Engineer: Which surface of the target, a stress-response A/B barrel domain-containing protein from Eubacteriales, does this antibody Fv cover?
Target: MVRHIVSWNFKPELTEQQRKELAAQVVEQLNALQGQIPGLVHIQAHCPPMDSSNCDLVLYSEVSCPEDLPAYQNHPAHQAVLPLIKENFCDRRCCDF
Starting Fv: VH: QVQLVQSGAEVKKPGASVKVSCKASGYTFTFYQLSWVRQAPGQGLEWMGVILNSDVSLYAQKLQGRVTMTTDTSTSTAYMELRSLRSDDTAVYYCARKKETSFEVWGQGTTVTVSS VL: DIQMTQSPSSLSASVGDRVTITCRASEDIRNYLSWYQQKPGKAPKLLIYASDNLETGVPSRFSGSGSGTDFTLTISSLQPEDFATYYCQQFNSHTTFGQGTKLEIK

The predicted pose of the binder on its target:
Amino acid sequence: MVRHIVSWNFKPELTEQQRKELAAQVVEQLNALQGQIPGLVHIQAHCPPMDSSNCDLVLYSEVSCPEDLPAYQNHPAHQAVLPLIKENFCDRRCCDF
Amino acid sequence: QVQLVQSGAEVKKPGASVKVSCKASGYTFTFYQLSWVRQAPGQGLEWMGVILNSDVSLYAQKLQGRVTMTTDTSTSTAYMELRSLRSDDTAVYYCARKKETSFEVWGQGTTVTVSS
Amino acid sequence: DIQMTQSPSSLSASVGDRVTITCRASEDIRNYLSWYQQKPGKAPKLLIYASDNLETGVPSRFSGSGSGTDFTLTISSLQPEDFATYYCQQFNSHTTFGQGTKLEIK
Repeated sequence: MVRHIVSWNFKPELTEQQRKELAAQVVEQLNALQGQIPGLVHIQAHCPPMDSSNCDLVLYSEVSCPEDLPAYQNHPAHQAVLPLIKENFCDRRCCDF
Repeated sequence: QVQLVQSGAEVKKPGASVKVSCKASGYTFTFYQLSWVRQAPGQGLEWMGVILNSDVSLYAQKLQGRVTMTTDTSTSTAYMELRSLRSDDTAVYYCARKKETSFEVWGQGTTVTVSS
Repeated sequence: DIQMTQSPSSLSASVGDRVTITCRASEDIRNYLSWYQQKPGKAPKLLIYASDNLETGVPSRFSGSGSGTDFTLTISSLQPEDFATYYCQQFNSHTTFGQGTKLEIK
């Protein structure tokens, strides 16, 4: 089991209204990856996470084995969400354990 | 209210194509994935595929090469086209909005009959 | 693809009976299983998602259980409006439905 955790911040130019609409969209689209990708055991997004956090978006995922991580990242379903992320978020941090 | 309204019944000959529409209302169309599911007379439900976004769809292996699913985001409408029709493609075709791992909202169904 | 097998294929029961329908997956699907009800001439209706979560507006006599490969839908006290076909559905890798269970009221 590999735990793949990624965090981001909103791009600074987004308005508060844009952030609210985007949060709903990105959480739904990331959570919808559940069950679409072989080897992706669990996925859950939060936007925003709890108030104690210093990031705007967090993605928690569990992948069956290390070899399944690149397969997950290259899967068409994952690729389909990337434009939404890349256009609106920045400061990506990643932790695998 | 979230609604999916499908196009009307179709009668086709073997070898033809059919294109079924599904117009969505009551939600932001691009937030949710849409799937197509069919049901032959007296049979169970068969998943056909999912539209991930306007550029990407995934199809059931059995239908790969014969099906195309597209969207028009300006009209909040999804389309399913099935080519090279056979008599065993006779079915009711449903569109369904996916939320996470389930289909919470369904269209009313479109009957497609393939006969000589 | 993951194969989903429902049991039984059909059953008859009386109003007030406790009814159970089972669904078996060909491999571990965790709790990524949903149950649907379909009445003749109507689209399917979602009852249970993620194995045991009741969809909003669904009567509390419906419940789901199970994880891994074996899942159960229970109707605690059968009502006349529960005459329908029931389908399980997995969404791990690709989507597949069980073949259906037809429930008839005696």

Analyst: It covers one helix around Glu28 and Ala32, the following loop from Gln34 to Gln36, a strand at Val41, and a patch from His75 to Ala80. Numbering is sequential along each chain. All structures are computed, and each replacement's effect is inferred from a model rather than measured.

Engineer: VH Lys98 hydrogen-bonds to the target's Ala32 backbone, and VL Ser93 grazes Gly35 and Gln36. Should I expect VH K98W with VL S93N to boost binding?

Analyst: No, expect a steep decline. The model finds no reliable pose. Tryptophan may be too bulky for the lysine's place, but the two replacements aren't separated.

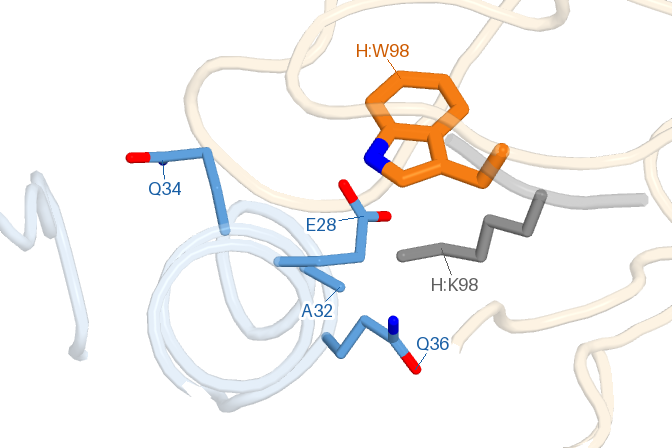
VH K98W near target Glu28, Ala32, Gln34 and Gln36, with the old side chain gray, the new one orange and target residues blue. Here and below, any dashes link polar atoms that lie close in one sampled model; the text counts only contacts that most of the models share.

Engineer: VL Phe91 only brushes the target's Gln34 and Gly35. Is complex formation favoured or disfavoured by F91M?

Analyst: Strongly favoured in the prediction, so this mutant becomes the parent. Methionine touches just as lightly, but VL Asn92 gains a backbone hydrogen bond to Gln34, VH Phe31 packs against Glu28, and VH Leu58 against Gln36. A flexible side chain may let the neighbouring loops settle.

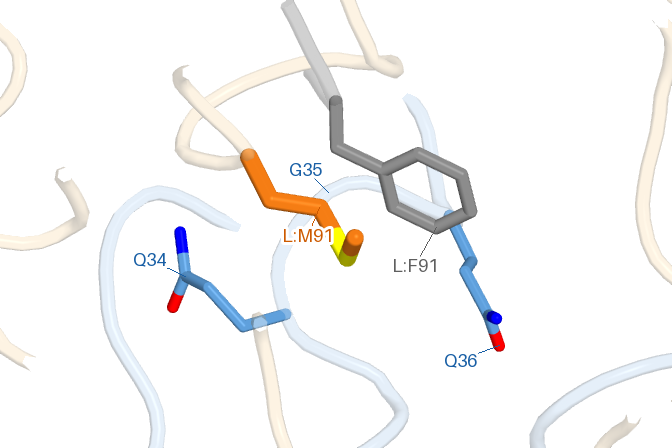
VL F91M beside target Gln34, Gly35 and Gln36.

Engineer: VL His94 shares a backbone hydrogen bond with the target's Gly35. Is H94G an improvement or a regression?

Analyst: A predicted improvement, and it is carried forward. The bond persists, and VH Leu58 gains contact with His75. Since the bond needs no side chain, glycine may simply ease the fit.

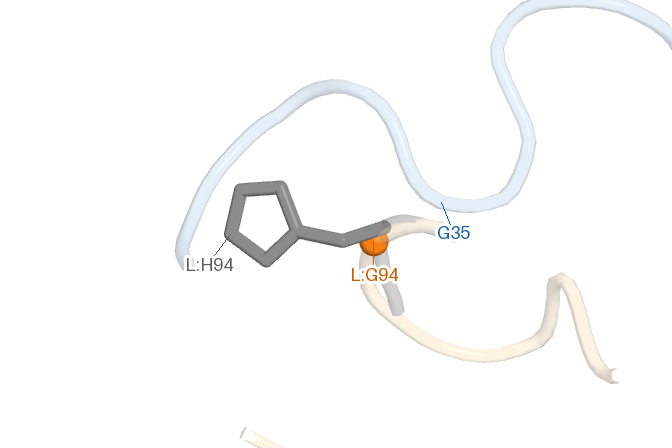
VL H94G beside target Gly35.

Engineer: VH Tyr32, in CDR-H1, rests against the target's Glu28. Should I expect Y32F to strengthen binding?

Analyst: No, expect a decline. Phenylalanine still packs there, so the contacts don't explain it. The hydroxyl may suit these polar surroundings.

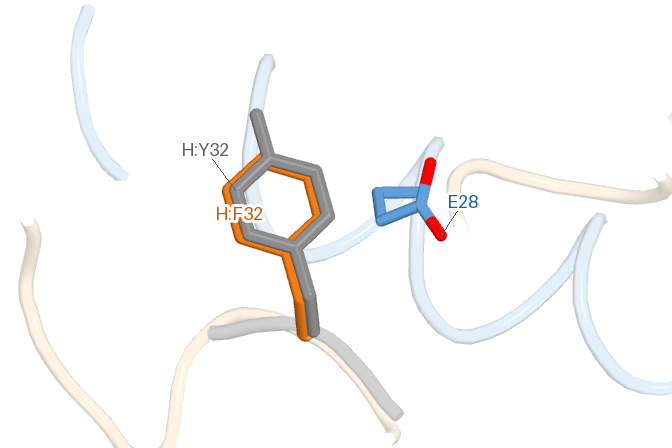
VH Y32F beside target Glu28.

Engineer: Take VH Lys98, bonded to the target's Ala32, and VL Ser93, skimming Gly35. Do VH K98R and VL S93R together favour the complex?

Analyst: The model disfavours it. Arg98 bonds to the Ala32 and Gln34 backbones and packs against Ala32, Arg93 still skims Gly35, and VL Asn92 adds a hydrogen bond to Gln34. The extra contacts don't explain the loss, and either replacement could be responsible.

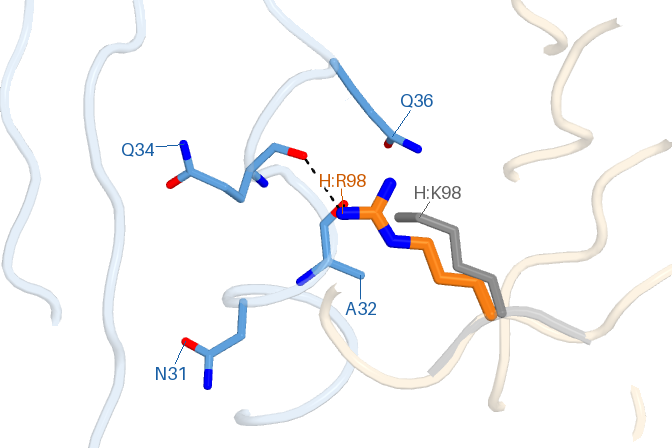
VH K98R among target Asn31, Ala32, Gln34 and Gln36.

Engineer: VH Asn53 lies just within reach of the target's Ala80. Does pairing N53A with VH K98R, at the Ala32 contact, improve on the parent?

Analyst: It is a large predicted regression. Ala53 packs against Gln29, VH Ser54 meets Ala80, and Arg98 behaves as before. However, VH Thr30 and Phe31 lose their backbone bonds to Gln29, and VH Val56 leaves Pro76. Those losses may outweigh the gains.

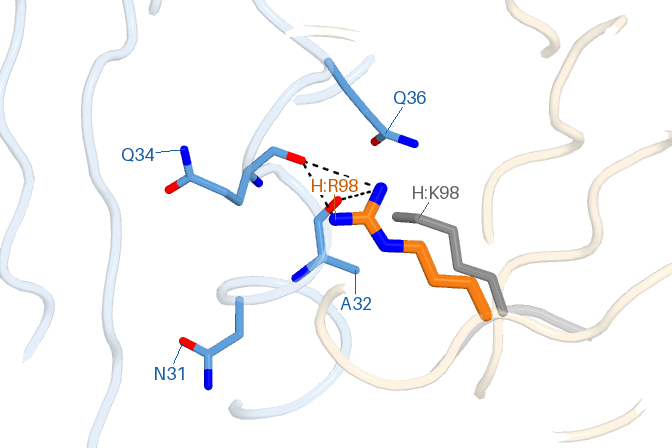
VH K98R with target Asn31, Ala32, Gln34 and Gln36.

Engineer: Back at VH Tyr32, against the target's Glu28, should I expect a boost from Y32Q?

Analyst: No, expect a sharp drop, with no dependable pose. Glutamine is polar but lacks the ring, whose broad face probably supports the packing.

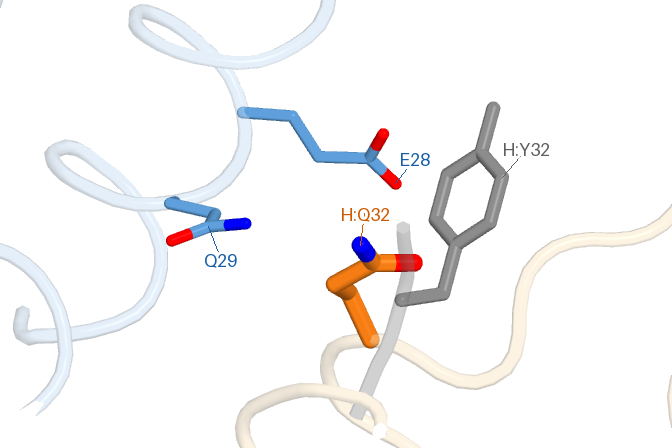
VH Y32Q near target Glu28 and Gln29.

Engineer: VH Glu104 has no lasting target contact, while VL Asn92 bonds through its backbone to the target's Gln34. Is the complex favoured by VH E104D with VL N92F?

Analyst: Favoured, the model says, and both join the parent. Phe92 keeps that bond, adds a backbone bond with Gly35 and packs against Val41, while VH Leu58 leaves His75. Asp104 stays out of contact. Covering a hydrophobic valine is a plausible benefit, though neither replacement is tested alone.

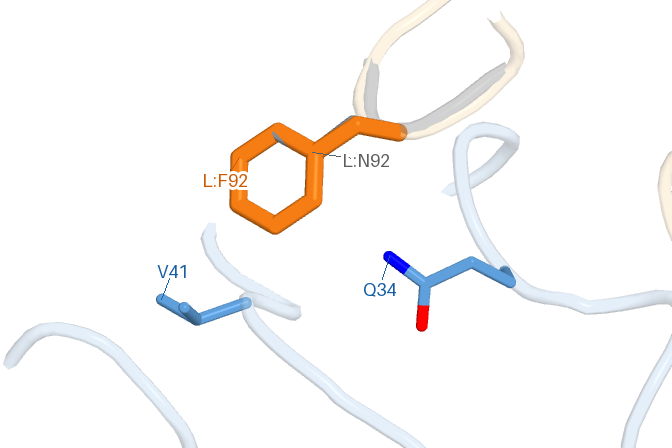
VL N92F beside target Gln34 and Val41.

Engineer: VH Leu58, in CDR-H2, packs against the target's Gln36. Is L58Y an improvement or a regression?

Analyst: A large regression in predicted binding. Tyrosine lies against His75 instead, VH Leu52 takes up Gln36, and VH Phe31 loses its bond to Gln29. The larger ring may shift VH on the target.

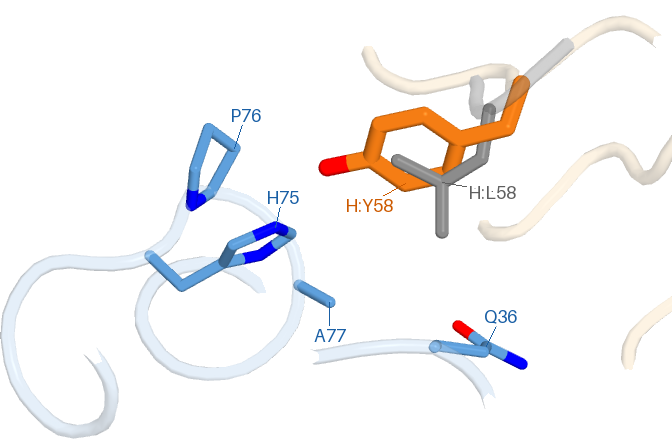
VH L58Y among target Gln36, His75, Pro76 and Ala77.

Engineer: At that same Gln36 contact, should I expect VH L58I to boost binding?

Analyst: No, expect essentially no change, so leucine stays. Isoleucine keeps the contact, and VH Leu52 joins it. Similar size and hydrophobicity probably suffice.

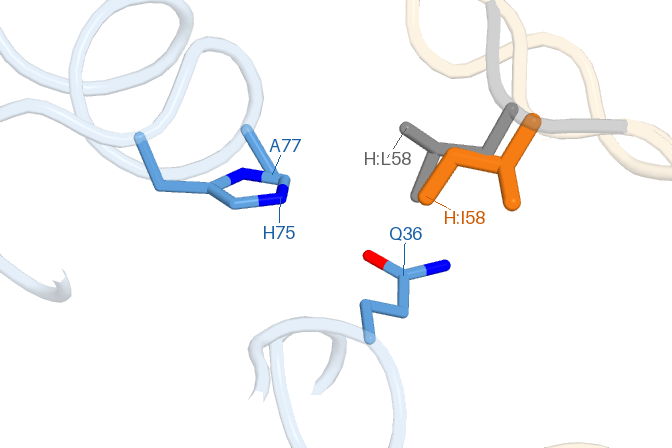
VH L58I near target Gln36, His75 and Ala77.

Engineer: VH Ser57 makes no consistent contact, and VL Ser93 brushes the target's Gly35. Do VH S57T and VL S93R favour or disfavour the complex?

Analyst: Neither; predicted formation is about the same, and the parent stands. Both positions remain peripheral, though VL Tyr32 gains packing against His42. This hints that K98R caused the earlier loss alongside S93R, although the parent differed.

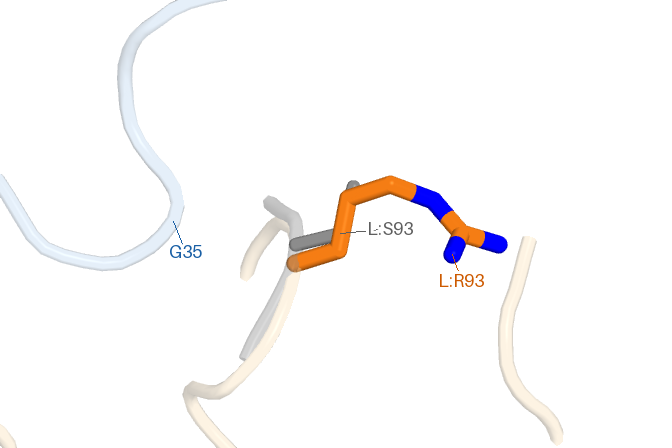
VL S93R beside target Gly35.

Engineer: How does VH L58P, replacing the leucine against the target's Gln36, compare with the parent?

Analyst: It is a severe regression in the model. Proline makes no stable contact, and VH Phe31 loses its Gln29 bond. Proline's short reach and constrained backbone probably fit poorly here.

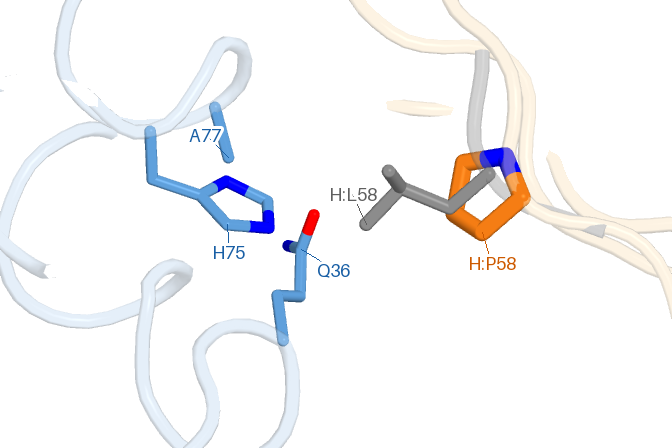
VH L58P near target Gln36, His75 and Ala77.

Engineer: In this parent, VH Asn53 still grazes the target's Ala80, and VH Lys98 still bonds to Ala32. Should I expect N53A with K98R to help now?

Analyst: No, expect a decline. Ala53 only brushes Gln29, and Arg98 again engages Ala32 and Gln34. The VH Phe31 bond to Gln29 and VH Val56 packing against Pro76 disappear again, which may explain the loss without showing which replacement causes it.

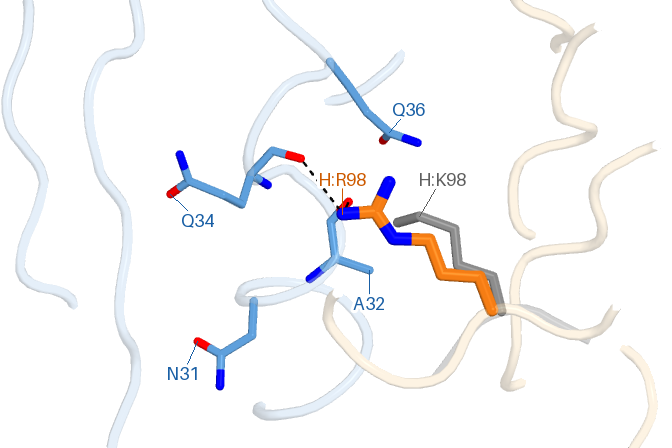
VH K98R beside target Asn31, Ala32, Gln34 and Gln36.

Engineer: VH Tyr32 sits against the target's Glu28, and VH Leu58 against Gln36. Is the complex favoured by Y32R with L58I?

Analyst: It is predicted to be disfavoured. Arg32 packs against Glu28 and forms a salt bridge, VH Glu100 also packs there, and Ile58 holds Gln36. Since L58I alone is neutral, Y32R is the likely cause. Pairing charges apparently doesn't make up for the tyrosine.

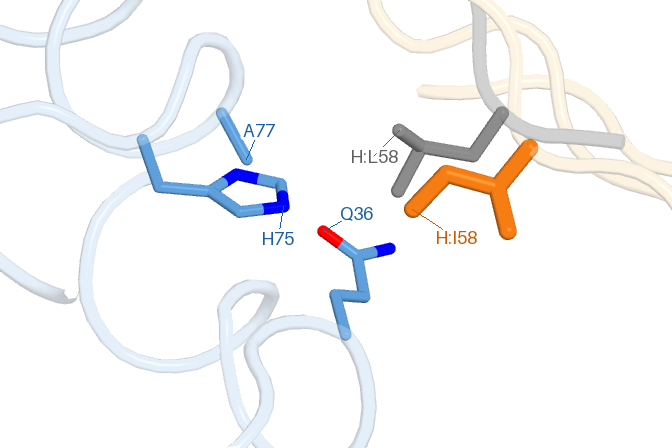
VH L58I with target Gln36, His75 and Ala77.

Engineer: VH Val50 makes only glancing contact with the target's Gln36. Is V50Y an improvement or a regression?

Analyst: A large predicted regression, with no trustworthy pose. There may be no room for a ring at the base of CDR-H2.

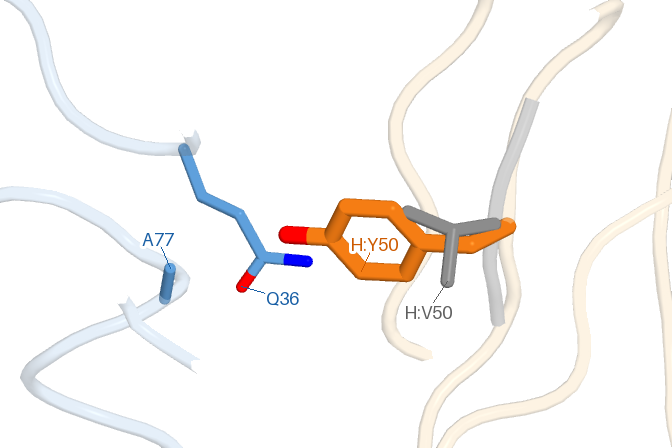
VH V50Y laid onto the parent's pose, near target Gln36 and Ala77.

Engineer: Which design comes out best?

Analyst: The one carrying VL F91M, N92F and H94G with VH E104D. Its modelled interface is confident, and its predicted binding is far better than the starting design's.
Final Fv: VH: QVQLVQSGAEVKKPGASVKVSCKASGYTFTFYQLSWVRQAPGQGLEWMGVILNSDVSLYAQKLQGRVTMTTDTSTSTAYMELRSLRSDDTAVYYCARKKETSFDVWGQGTTVTVSS VL: DIQMTQSPSSLSASVGDRVTITCRASEDIRNYLSWYQQKPGKAPKLLIYASDNLETGVPSRFSGSGSGTDFTLTISSLQPEDFATYYCQQMFSGTTFGQGTKLEIK

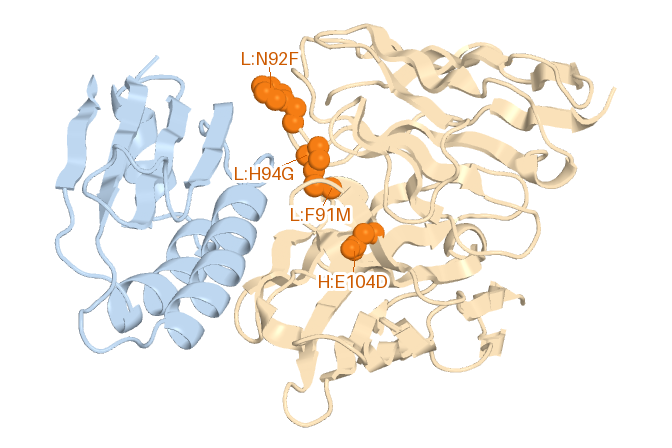
The final complex, with the target pale blue, the binder pale orange and side chains that differ from the start as orange spheres.

Engineer: What does this target want from a binder?

Analyst: The predictions favour a CDR-L3 that meets the target's Gln34 and Gly35 through backbone bonds, with flexible methionine at VL 91, glycine at 94 and probably an aromatic at 92 over Val41. Nearby, VL Tyr32 bonds to Gln34 and His42, and VL Arg30 pairs with Glu62.

On VH, they favour tyrosine at 32 against Glu28, leucine or isoleucine at 58 against Gln36, and probably lysine at 98 for the Ala32 backbone. Keep the backbone bonds from VH Thr30 and Phe31 to Gln29, and VH Val56 against Pro76. They argue against tyrosine at VH 50 or 58, proline at 58, N53A combined with K98R, and assuming that an extra hydrogen bond or salt bridge makes a better design.